# Substitutions in a minibinder against a Lolium RING-type domain-containing protein

The surface covered by the binder combined exposed aromatic and aliphatic side chains with several arginines, spread over helices and loops of a RING-type domain-containing protein from Lolium. The binder was a 67-residue, three-helix miniprotein. All structures and binding outcomes described here came from computation, and none was measured.

Target sequence: MAEMIMNESRRRLMEEDPIADEERRQRRRRYGGWTEEALDEDDRERARYRLRMLEAYRQLDEVNAREREEEEERKRWDPASRKAMLAMPLPVVGETREQDCAICLEEFVDGGKKLRMMPCSHSFHQRCIFEWLRRGRRCPICRYELPSVREDYLLYQQQQAAASVS

Starting binder sequence: MSSFLSSSEYKELKKELMELVGEDFKKFLEAQMKEIDDEDEELREEFEEDIEYYEDNADDLLEYLNQ

This is the structural model for those sequences.
Amino acid sequence: MAEMIMNESRRRLMEEDPIADEERRQRRRRYGGWTEEALDEDDRERARYRLRMLEAYRQLDEVNAREREEEEERKRWDPASRKAMLAMPLPVVGETREQDCAICLEEFVDGGKKLRMMPCSHSFHQRCIFEWLRRGRRCPICRYELPSVREDYLLYQQQQAAASVS
Amino acid sequence: MSSFLSSSEYKELKKELMELVGEDFKKFLEAQMKEIDDEDEELREEFEEDIEYYEDNADDLLEYLNQ
């Protein structure tokens, strides 16, 4: 109700305001006969252009953010120690904290796939957690961190050097 | 020592060093695989896939090991 009254008042004010009418006529003459309709259309085209530019910048920001995340993931490539993976206990279904694998979302099944328990006590299917740890060394649930394959390799190299001296 | 290598000589030396480190790392992985029970075929298969993975990504691996 109030919006309709205000809209009607605005329309009448524009139609009955000789100063506003004269200003519109002078702008029209100054711009080579542009009408209020033509000026409104030009304003709408500029608004549409600005909106398209803002959307393009938003999309560019998304691409840049994705590229930064991909670069950080490459820097986080840090495979887990295979020695630490082999040392993980093989828990029994029903004795785990979880009842399903957080990686594949499949339920643990007695007599099914082997399970592995990380030192943080979170359990997974062996194949799922081993594939996960091939690229990183953190628990998928709590981000507990295992030793790295680099640490194992450095120890191996030290052992090979000592054996050569002996 | 006046030992500025040409770009070509540096590239070839770098390639030879990277191949040597890759072979040593492969021997390391194979030594770890010997600790796996021979009758655990699933676990042995997992570690054979690891060796293939590292061979397929040798450049990334060598960069990682030199960090």
């Amino acid at each position: 109700m109030a919006e309709m009254i205000m809209n009607e008042s605005r329309r009448r004010l524009m139609e009955e305001d000789p100063i506003a009418d004269e200003e519109r006529r002078q702008r029209r003459r100054r711009y080579g006969g542009w009408t209020e309709e033509a000026l409104d259309e030009d304003d709408r085209e500029r608004a549409r252009y600005r909106l398209r530019m803002l959307e393009a910048y938003r999309q560019l920001d998304e691409v840049n953010a994705r590229e930064r995340e991909e670069e950080e993931e490459r820097k986080r490539w840090d495979p887990a120690s295979r020695k630490a993976m082999l040392a993980m206990p093989l828990p029994v279904v029903g004795e785990t904290r979880e009842q399903d694998c957080a990686i594949c979302l499949e339920e643990f099944v007695d007599g099914g796939k082997k399970l592995r328990m990380m030192p943080c006590s979170h359990s997974f299917h062996q194949r799922c957690i081993f594939e996960w740890l091939r690229r990183g060394r953190r628990c998928p649930i709590c981000r507990y961190e295992l030793p790295s394959v680099r640490e194992d390799y450095l120890l191996y190299q030290q052992q090979q050097a000592a054996a050569s001296v002996s | 020592m006046s030992s500025f290598l040409s770009s070509s000589e540096y590239k070839e030396l770098k390639k030879e060093l990277m191949e040597l480190v890759g072979e040593d790392f492969k021997k390391f992985l194979e030594a770890q695989m010997k600790e796996i029970d021979d009758e655990d075929e699933e676990l042995r298969e997992e570690f054979e896939e690891d060796i293939e993975y590292y061979e397929d990504n040798a450049d990334d691996l060598l960069e990682y090991l030199n960090q």

Binder helices 1 and 3 lay against target W77, V149, R150 and Y153, while helix 2 crossed target R82, L86, R127, F130 and R134. Each trial placed one or more substitutions in the best binder so far, called the template, and was compared with it.

## Trial 1: Q32->K, D40->M and D50->P

Binder Q32, in helix 1, grazed target R82, K83 and D152. The loop residue D40 formed a salt bridge with target K114, as did D50, in helix 2, with target R82 and R134. Together the substitutions were predicted to be strongly deleterious, and no reliable pose emerged. Lost charge pairing and a proline within a helix were both plausible causes, but could not be separated.

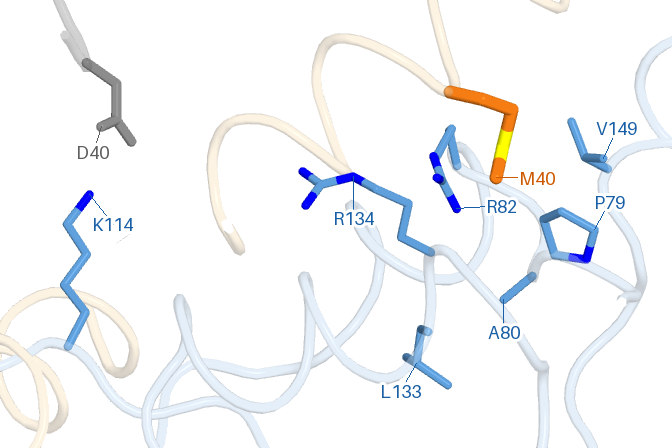
D40->M superposed on the template pose near target R82, K114 and R134, with the old side chain gray, the new one orange and target residues blue. Only one of the repeated predictions is pictured each time, with dashes for its possible hydrogen bonds; the discussion ignores those that don't recur across predictions.

## Trial 2: D40->E

The loop aspartate paired with target K114 was lengthened to glutamate. This variant underperformed by a wide margin in silico and could not be docked with confidence. Because the charge was unchanged, the extra length may have fitted this template poorly, although no contacts were available to confirm it.

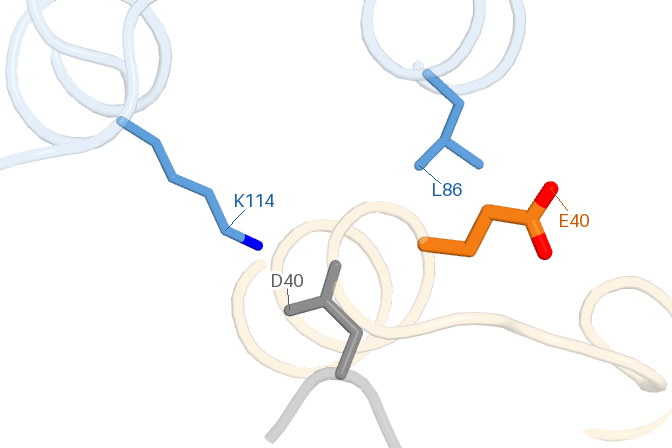
D40->E superposed on the template pose, with target L86 and K114.

## Trial 3: Y54->V

Binder Y54, in helix 2, rested on target W77 and P79 and hydrogen-bonded to R82. Valine was predicted to be neutral, and the template was retained. The pose shifted and V54 made no consistent contact, suggesting that the binder could settle without the tyrosine.

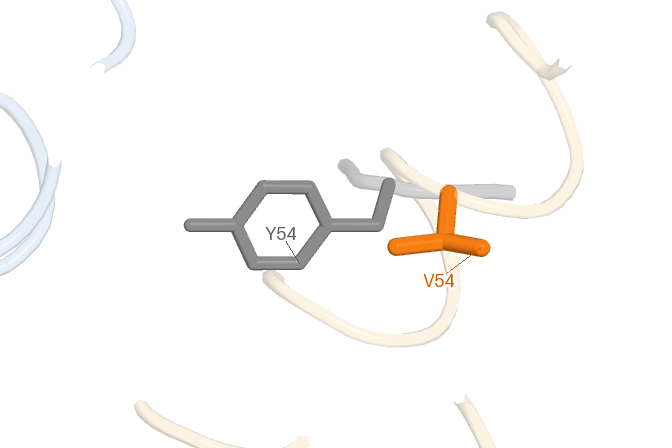
Y54->V, with the old binder superposed on the new pose and no target residue close enough to draw.

## Trial 4: S6->L

Binder S6 lay in a loop and had no lasting contact with the target. Predicted affinity was essentially unchanged. Leucine also stayed clear of the interface, which probably explained the lack of effect.

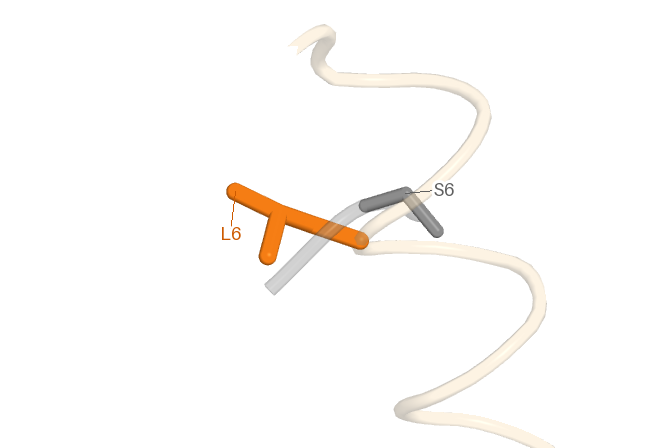
S6->L, with no target residue close enough to draw.

## Trial 5: F25->M

In helix 1, binder F25 packed against target V149 and Y153. Predicted affinity decreased with methionine. M25 kept Y153 but lost V149, so the flexible chain appeared to cover this hydrophobic patch less fully than a ring.

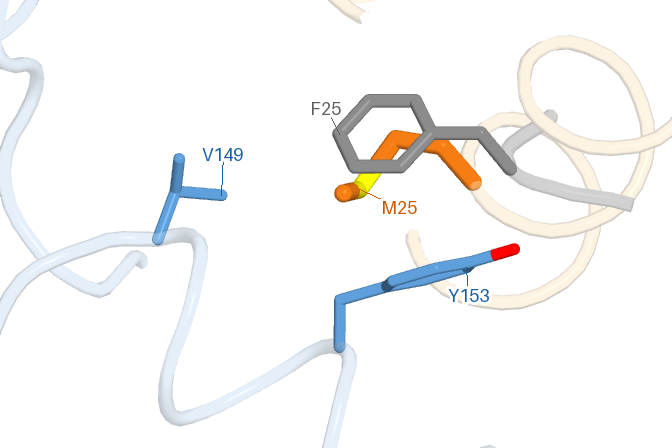
F25->M with target V149 and Y153.

## Trial 6: F28->L, Y64->R and L65->N

Binder F28, in helix 1, contacted target V149, D152, Y153 and Y156. In helix 3, Y64 lay against target W77, D78, P79, V149 and R150 and hydrogen-bonded to D78, while L65 touched target R150 and Y153. The combination was predicted to be very harmful and gave no dependable complex. It probably removed too much nonpolar surface from one patch, though individual contributions were unresolved.

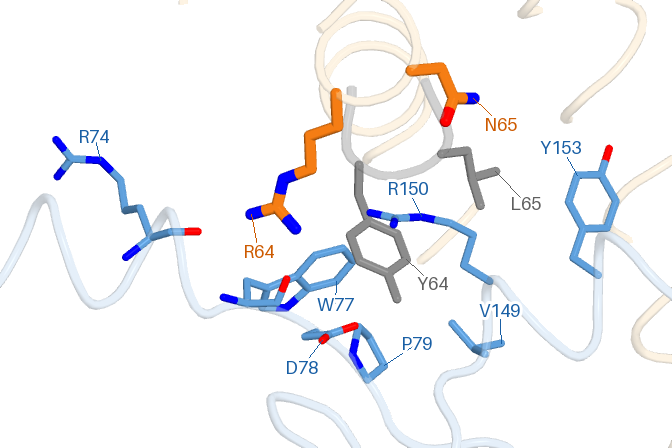
Y64->R and L65->N superposed on the template pose, near target W77, D78, V149, R150 and Y153.

## Trial 7: F25->W

The binder phenylalanine on target V149 and Y153 was enlarged to tryptophan. The change was predicted to be harmless but offered no gain, and was not kept. W25 preserved both contacts, while binder L61 lost target W77. A larger aromatic ring therefore seemed able to do the same job.

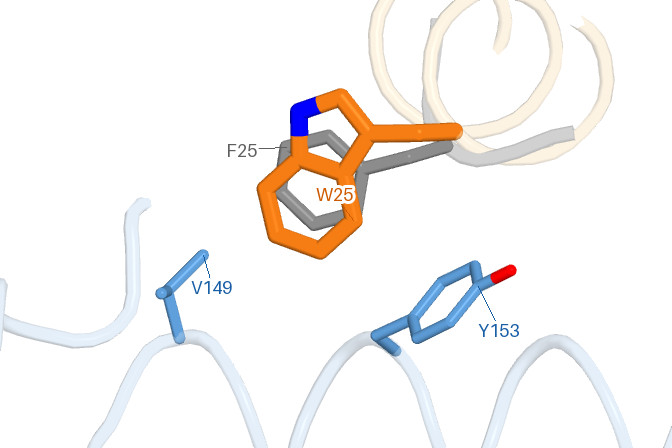
F25->W with target V149 and Y153.

## Trial 8: F25->R, E46->Q and L61->F

Binder F25 covered target V149 and Y153, and L61, in helix 3, touched target W77. In helix 2, E46 packed against target R127 and F130, formed salt bridges with R127 and R134, and made a backbone hydrogen bond with R134. Predicted affinity fell sharply, and the pose became uncertain. Placing a charge on the hydrophobic patch at position 25 was one possible cause, but was not tested alone.

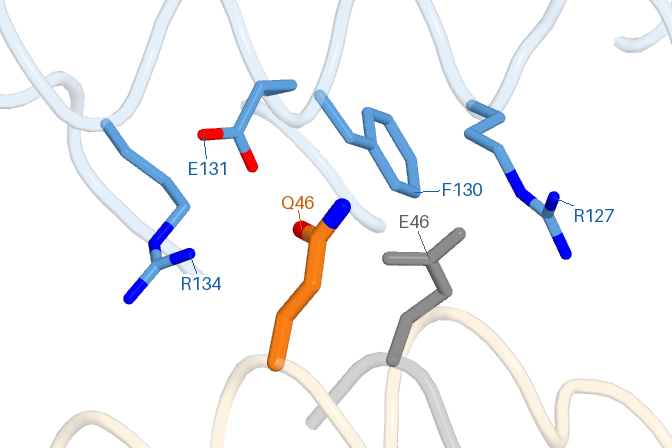
E46->Q with target R127, F130, E131 and R134.

## Trial 9: D50->A

Binder D50 formed salt bridges from helix 2 to target R82 and R134. Its replacement with alanine was predicted to be neutral, leaving the template in place. A50 only brushed those arginines, but binder Y53 gained packing on target R135, and Y54 hydrogen-bonded to the target backbone at R134. These contacts may have offset the lost charge pairing.

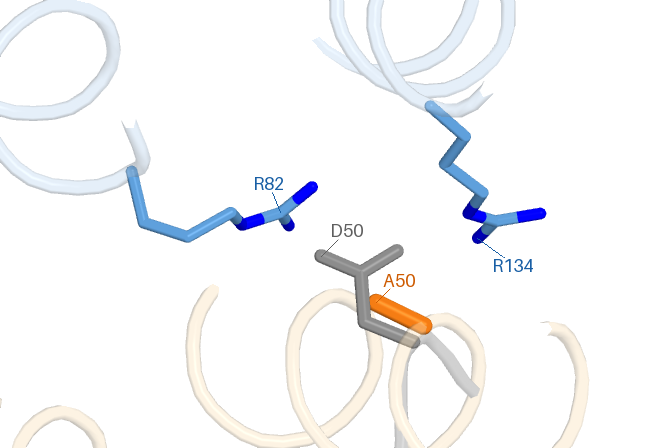
D50->A with target R82 and R134.

## Trial 10: F28->R

The ring of binder F28 sat among target V149, D152, Y153 and Y156. Arginine underperformed severely in silico, with no trustworthy pose. Although target D152 offered a potential charge partner, the site was largely hydrophobic and aromatic, and burying a guanidinium group there was probably costly.

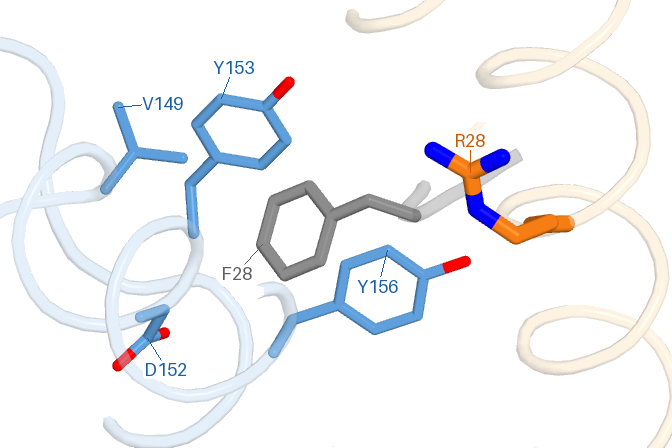
F28->R superposed on the template pose, with target V149, D152, Y153 and Y156.

## Trial 11: D37->P, E49->K and Y54->V

Binder D37, in the loop before helix 2, had no stable target contact. E49, in helix 2, formed a salt bridge with target R127, and Y54 contacted target W77, P79 and R82. The set was predicted to be beneficial, and all three substitutions entered the template.

P37 lightly touched target L86, K49 packed against target R134 despite their like charges, and V54 remained off the interface. Binder F25 gained target W77, while binder E46 came near the similarly charged target E131. Packing of binder I36 on target L86 and of binder Y64 on target P79 was lost, as was the hydrogen bond from binder Y53 to target W77. These mixed changes did not clearly explain the gain. Y54->V had been neutral alone, so one or both of the other substitutions were probably needed.

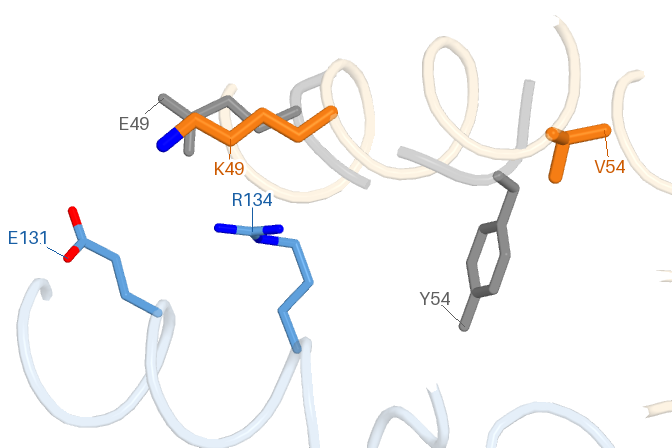
E49->K and Y54->V, with the old binder superposed on the new pose and target E131 and R134 drawn.

## Trial 12: F25->V

Binder F25 now spanned target W77, V149 and Y153. Valine was predicted to be deleterious. V25 reached only Y153; elsewhere, binder D50 gained a hydrogen bond to target W77, and binder D40 lost its salt bridge to target K114. Taken with the methionine and tryptophan variants, this suggested that position 25 needed a broad aromatic side chain, and that hydrophobicity alone was insufficient.

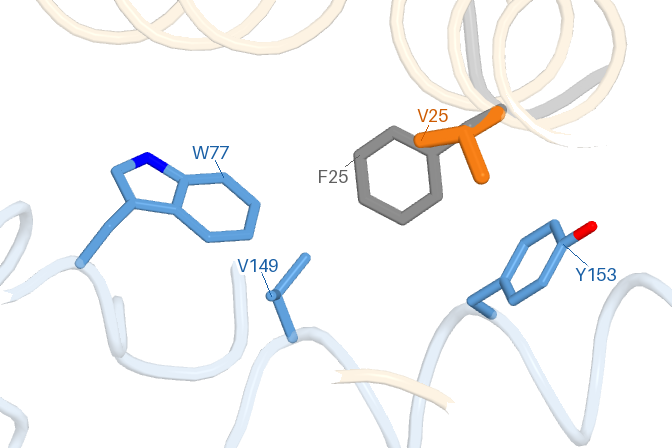
F25->V with target W77, V149 and Y153.

## Trial 13: L65->N

Binder L65, in helix 3, packed against target R150 and Y153 and made a backbone hydrogen bond with R150. Asparagine caused a large decrease in predicted affinity, and no convincing pose was found. A short polar amide was probably a poor partner for the tyrosine ring and the aliphatic stem of the arginine.

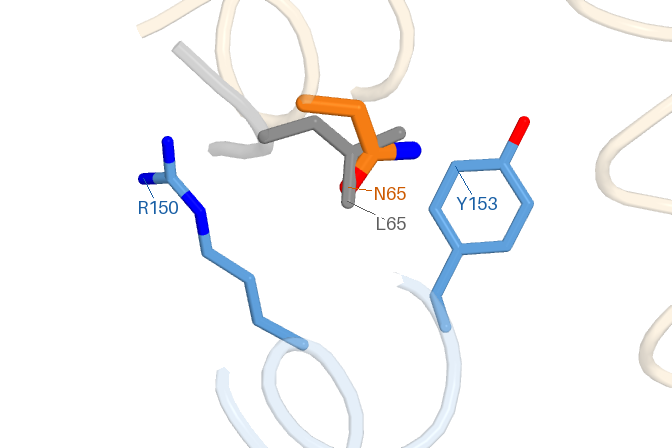
L65->N with target R150 and Y153.

## Trial 14: F25->S, E46->A and Q67->H

Binder F25 lay on target W77, V149 and Y153. E46 touched target F130 and E131 and formed a salt bridge with R134, and the terminal Q67 made a backbone hydrogen bond with target R150. In silico, the variant greatly underperformed the template and lacked a well-defined pose. Loss of the ring at position 25 was consistent with earlier results, but the other substitutions may also have contributed.

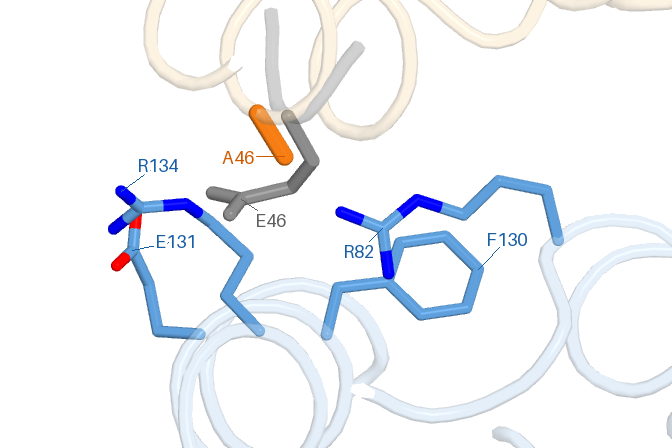
E46->A with target R82, F130, E131 and R134.

## Trial 15: E46->V

Binder E46 paired with target R134 and packed against F130, but also lay against the negatively charged target E131. Valine was predicted to be helpful and was carried forward. V46 packed against a different part of the target, R82 and M85, and binder K49 no longer had its charge close to target R134. Relief of like-charge repulsion, together with new nonpolar packing, probably outweighed the lost salt bridge.

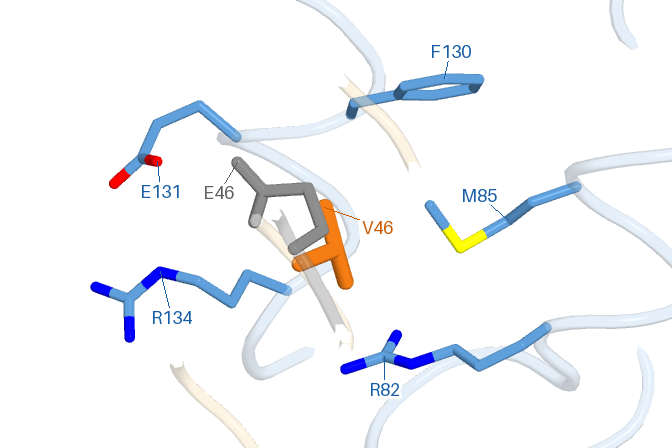
E46->V with target R82, M85, F130, E131 and R134.

## Trial 16: P37->M

In this template, the loop residue P37 rested on target L86. Methionine left predicted affinity about the same, so proline stayed. M37 made no steady contact, but binder I36 took over the packing on target L86, and binder Q32 and D40 gained hydrogen bonds to target D152 and Q126, respectively. The loop thus appeared able to cover L86 in more than one way.

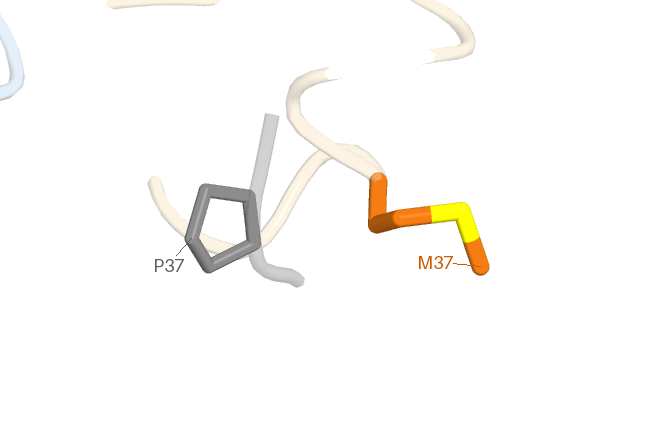
P37->M, with the old binder superposed on the new pose and no target residue close enough to draw.

## Trial 17: L65->Q

Binder L65 still packed against target R150 and Y153, with a backbone hydrogen bond to R150. Glutamine was predicted to be strongly deleterious. Q65 retained only Y153. Binder L61 also lost target W77, Y64 lost its hydrogen bond to target D78, and D40 lost its salt bridge to target K114, although K49 gained one to target E131. With both amides faring poorly, a nonpolar side chain here seemed important for seating helix 3.

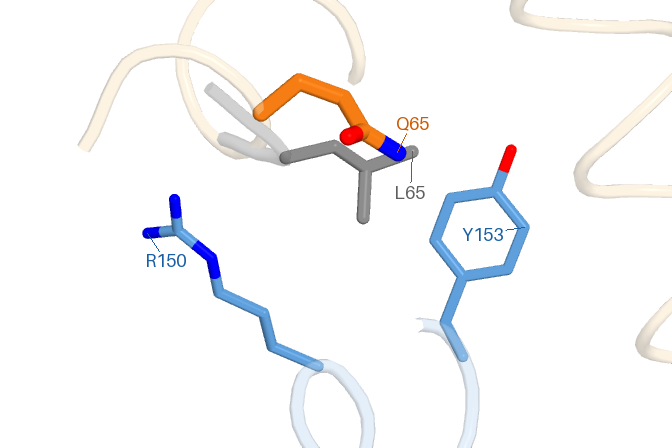
L65->Q with target R150 and Y153.

## Trial 18: F28->M

Binder F28 occupied the site formed by target V149, D152, Y153 and Y156. Methionine was predicted to be neutral and was not adopted. M28 kept all of these except V149. Binder Q32, D40 and F47 gained contacts with target D152, Q126 and L86, respectively. Binder F25 lost target W77, D40 lost target K114, and Y64 lost its hydrogen bond to the backbone of target R150. The contrast with arginine suggested that this site required nonpolar bulk but not necessarily a ring.

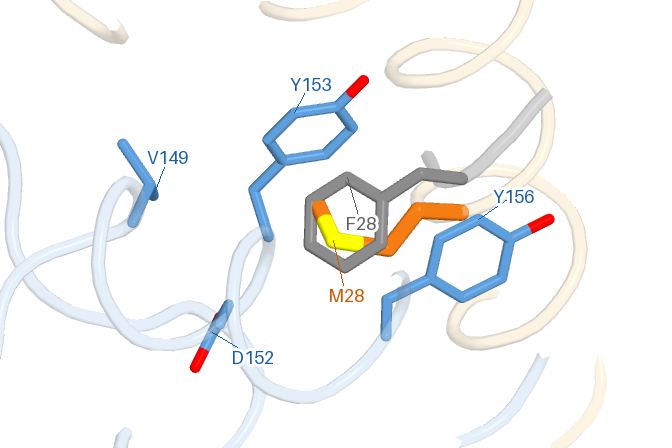
F28->M with target V149, D152, Y153 and Y156.

## Trial 19: D40->E

The loop residue D40 now formed salt bridges with target K114 and R116. The glutamate variant outperformed the template in silico and replaced it. E40 kept R116, gave up K114 and added packing on target L86, while binder E42 gained target F130. The same substitution had been predicted to be very harmful in trial 2. The intervening substitutions had probably repositioned the loop and helix 2 so that the longer side chain could fit.

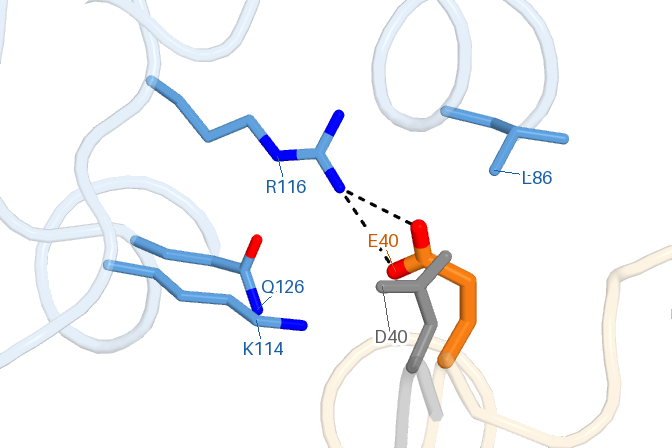
D40->E with target L86, K114, R116 and Q126.

## The resulting design

The best design carried D37->P, D40->E, E46->V, E49->K and Y54->V. It far outperformed the starting binder in silico, and its interface was predicted with confidence.

Final binder sequence: MSSFLSSSEYKELKKELMELVGEDFKKFLEAQMKEIPDEEEELREVFEKDIEYVEDNADDLLEYLNQ

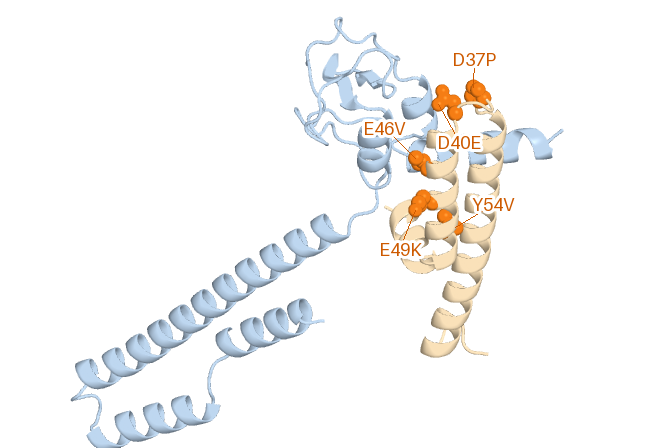
The final complex, with the target pale blue, the binder pale orange and side chains that differ from the start shown as orange spheres.

## What the predictions favored

The core of the interface was hydrophobic packing by binder positions 25, 28, 64 and 65 around target W77, V149, R150, Y153 and Y156. The predictions favored an aromatic residue at 25, a large nonpolar one such as phenylalanine or methionine at 28, and leucine at 65. Binder Y64 added packing and a hydrogen bond to target D78, although it was never varied alone.

Along helix 2 and the preceding loop, the predictions favored valine at binder position 46, against target R82 and M85, and glutamate at 40, reaching target L86 and R116, but the latter only in the remodelled template. Binder L43 packed on target M85, L86 and F130, and binder E42 and E45 paired with target R127, though these positions were untested. Binder positions 6, 37, 50 and 54 each tolerated a single substitution.

The changes to avoid, according to the predictions, were non-aromatic replacements at binder position 25, arginine at 28, polar amides at 65, and an acidic side chain at 46 when it lay beside target E131.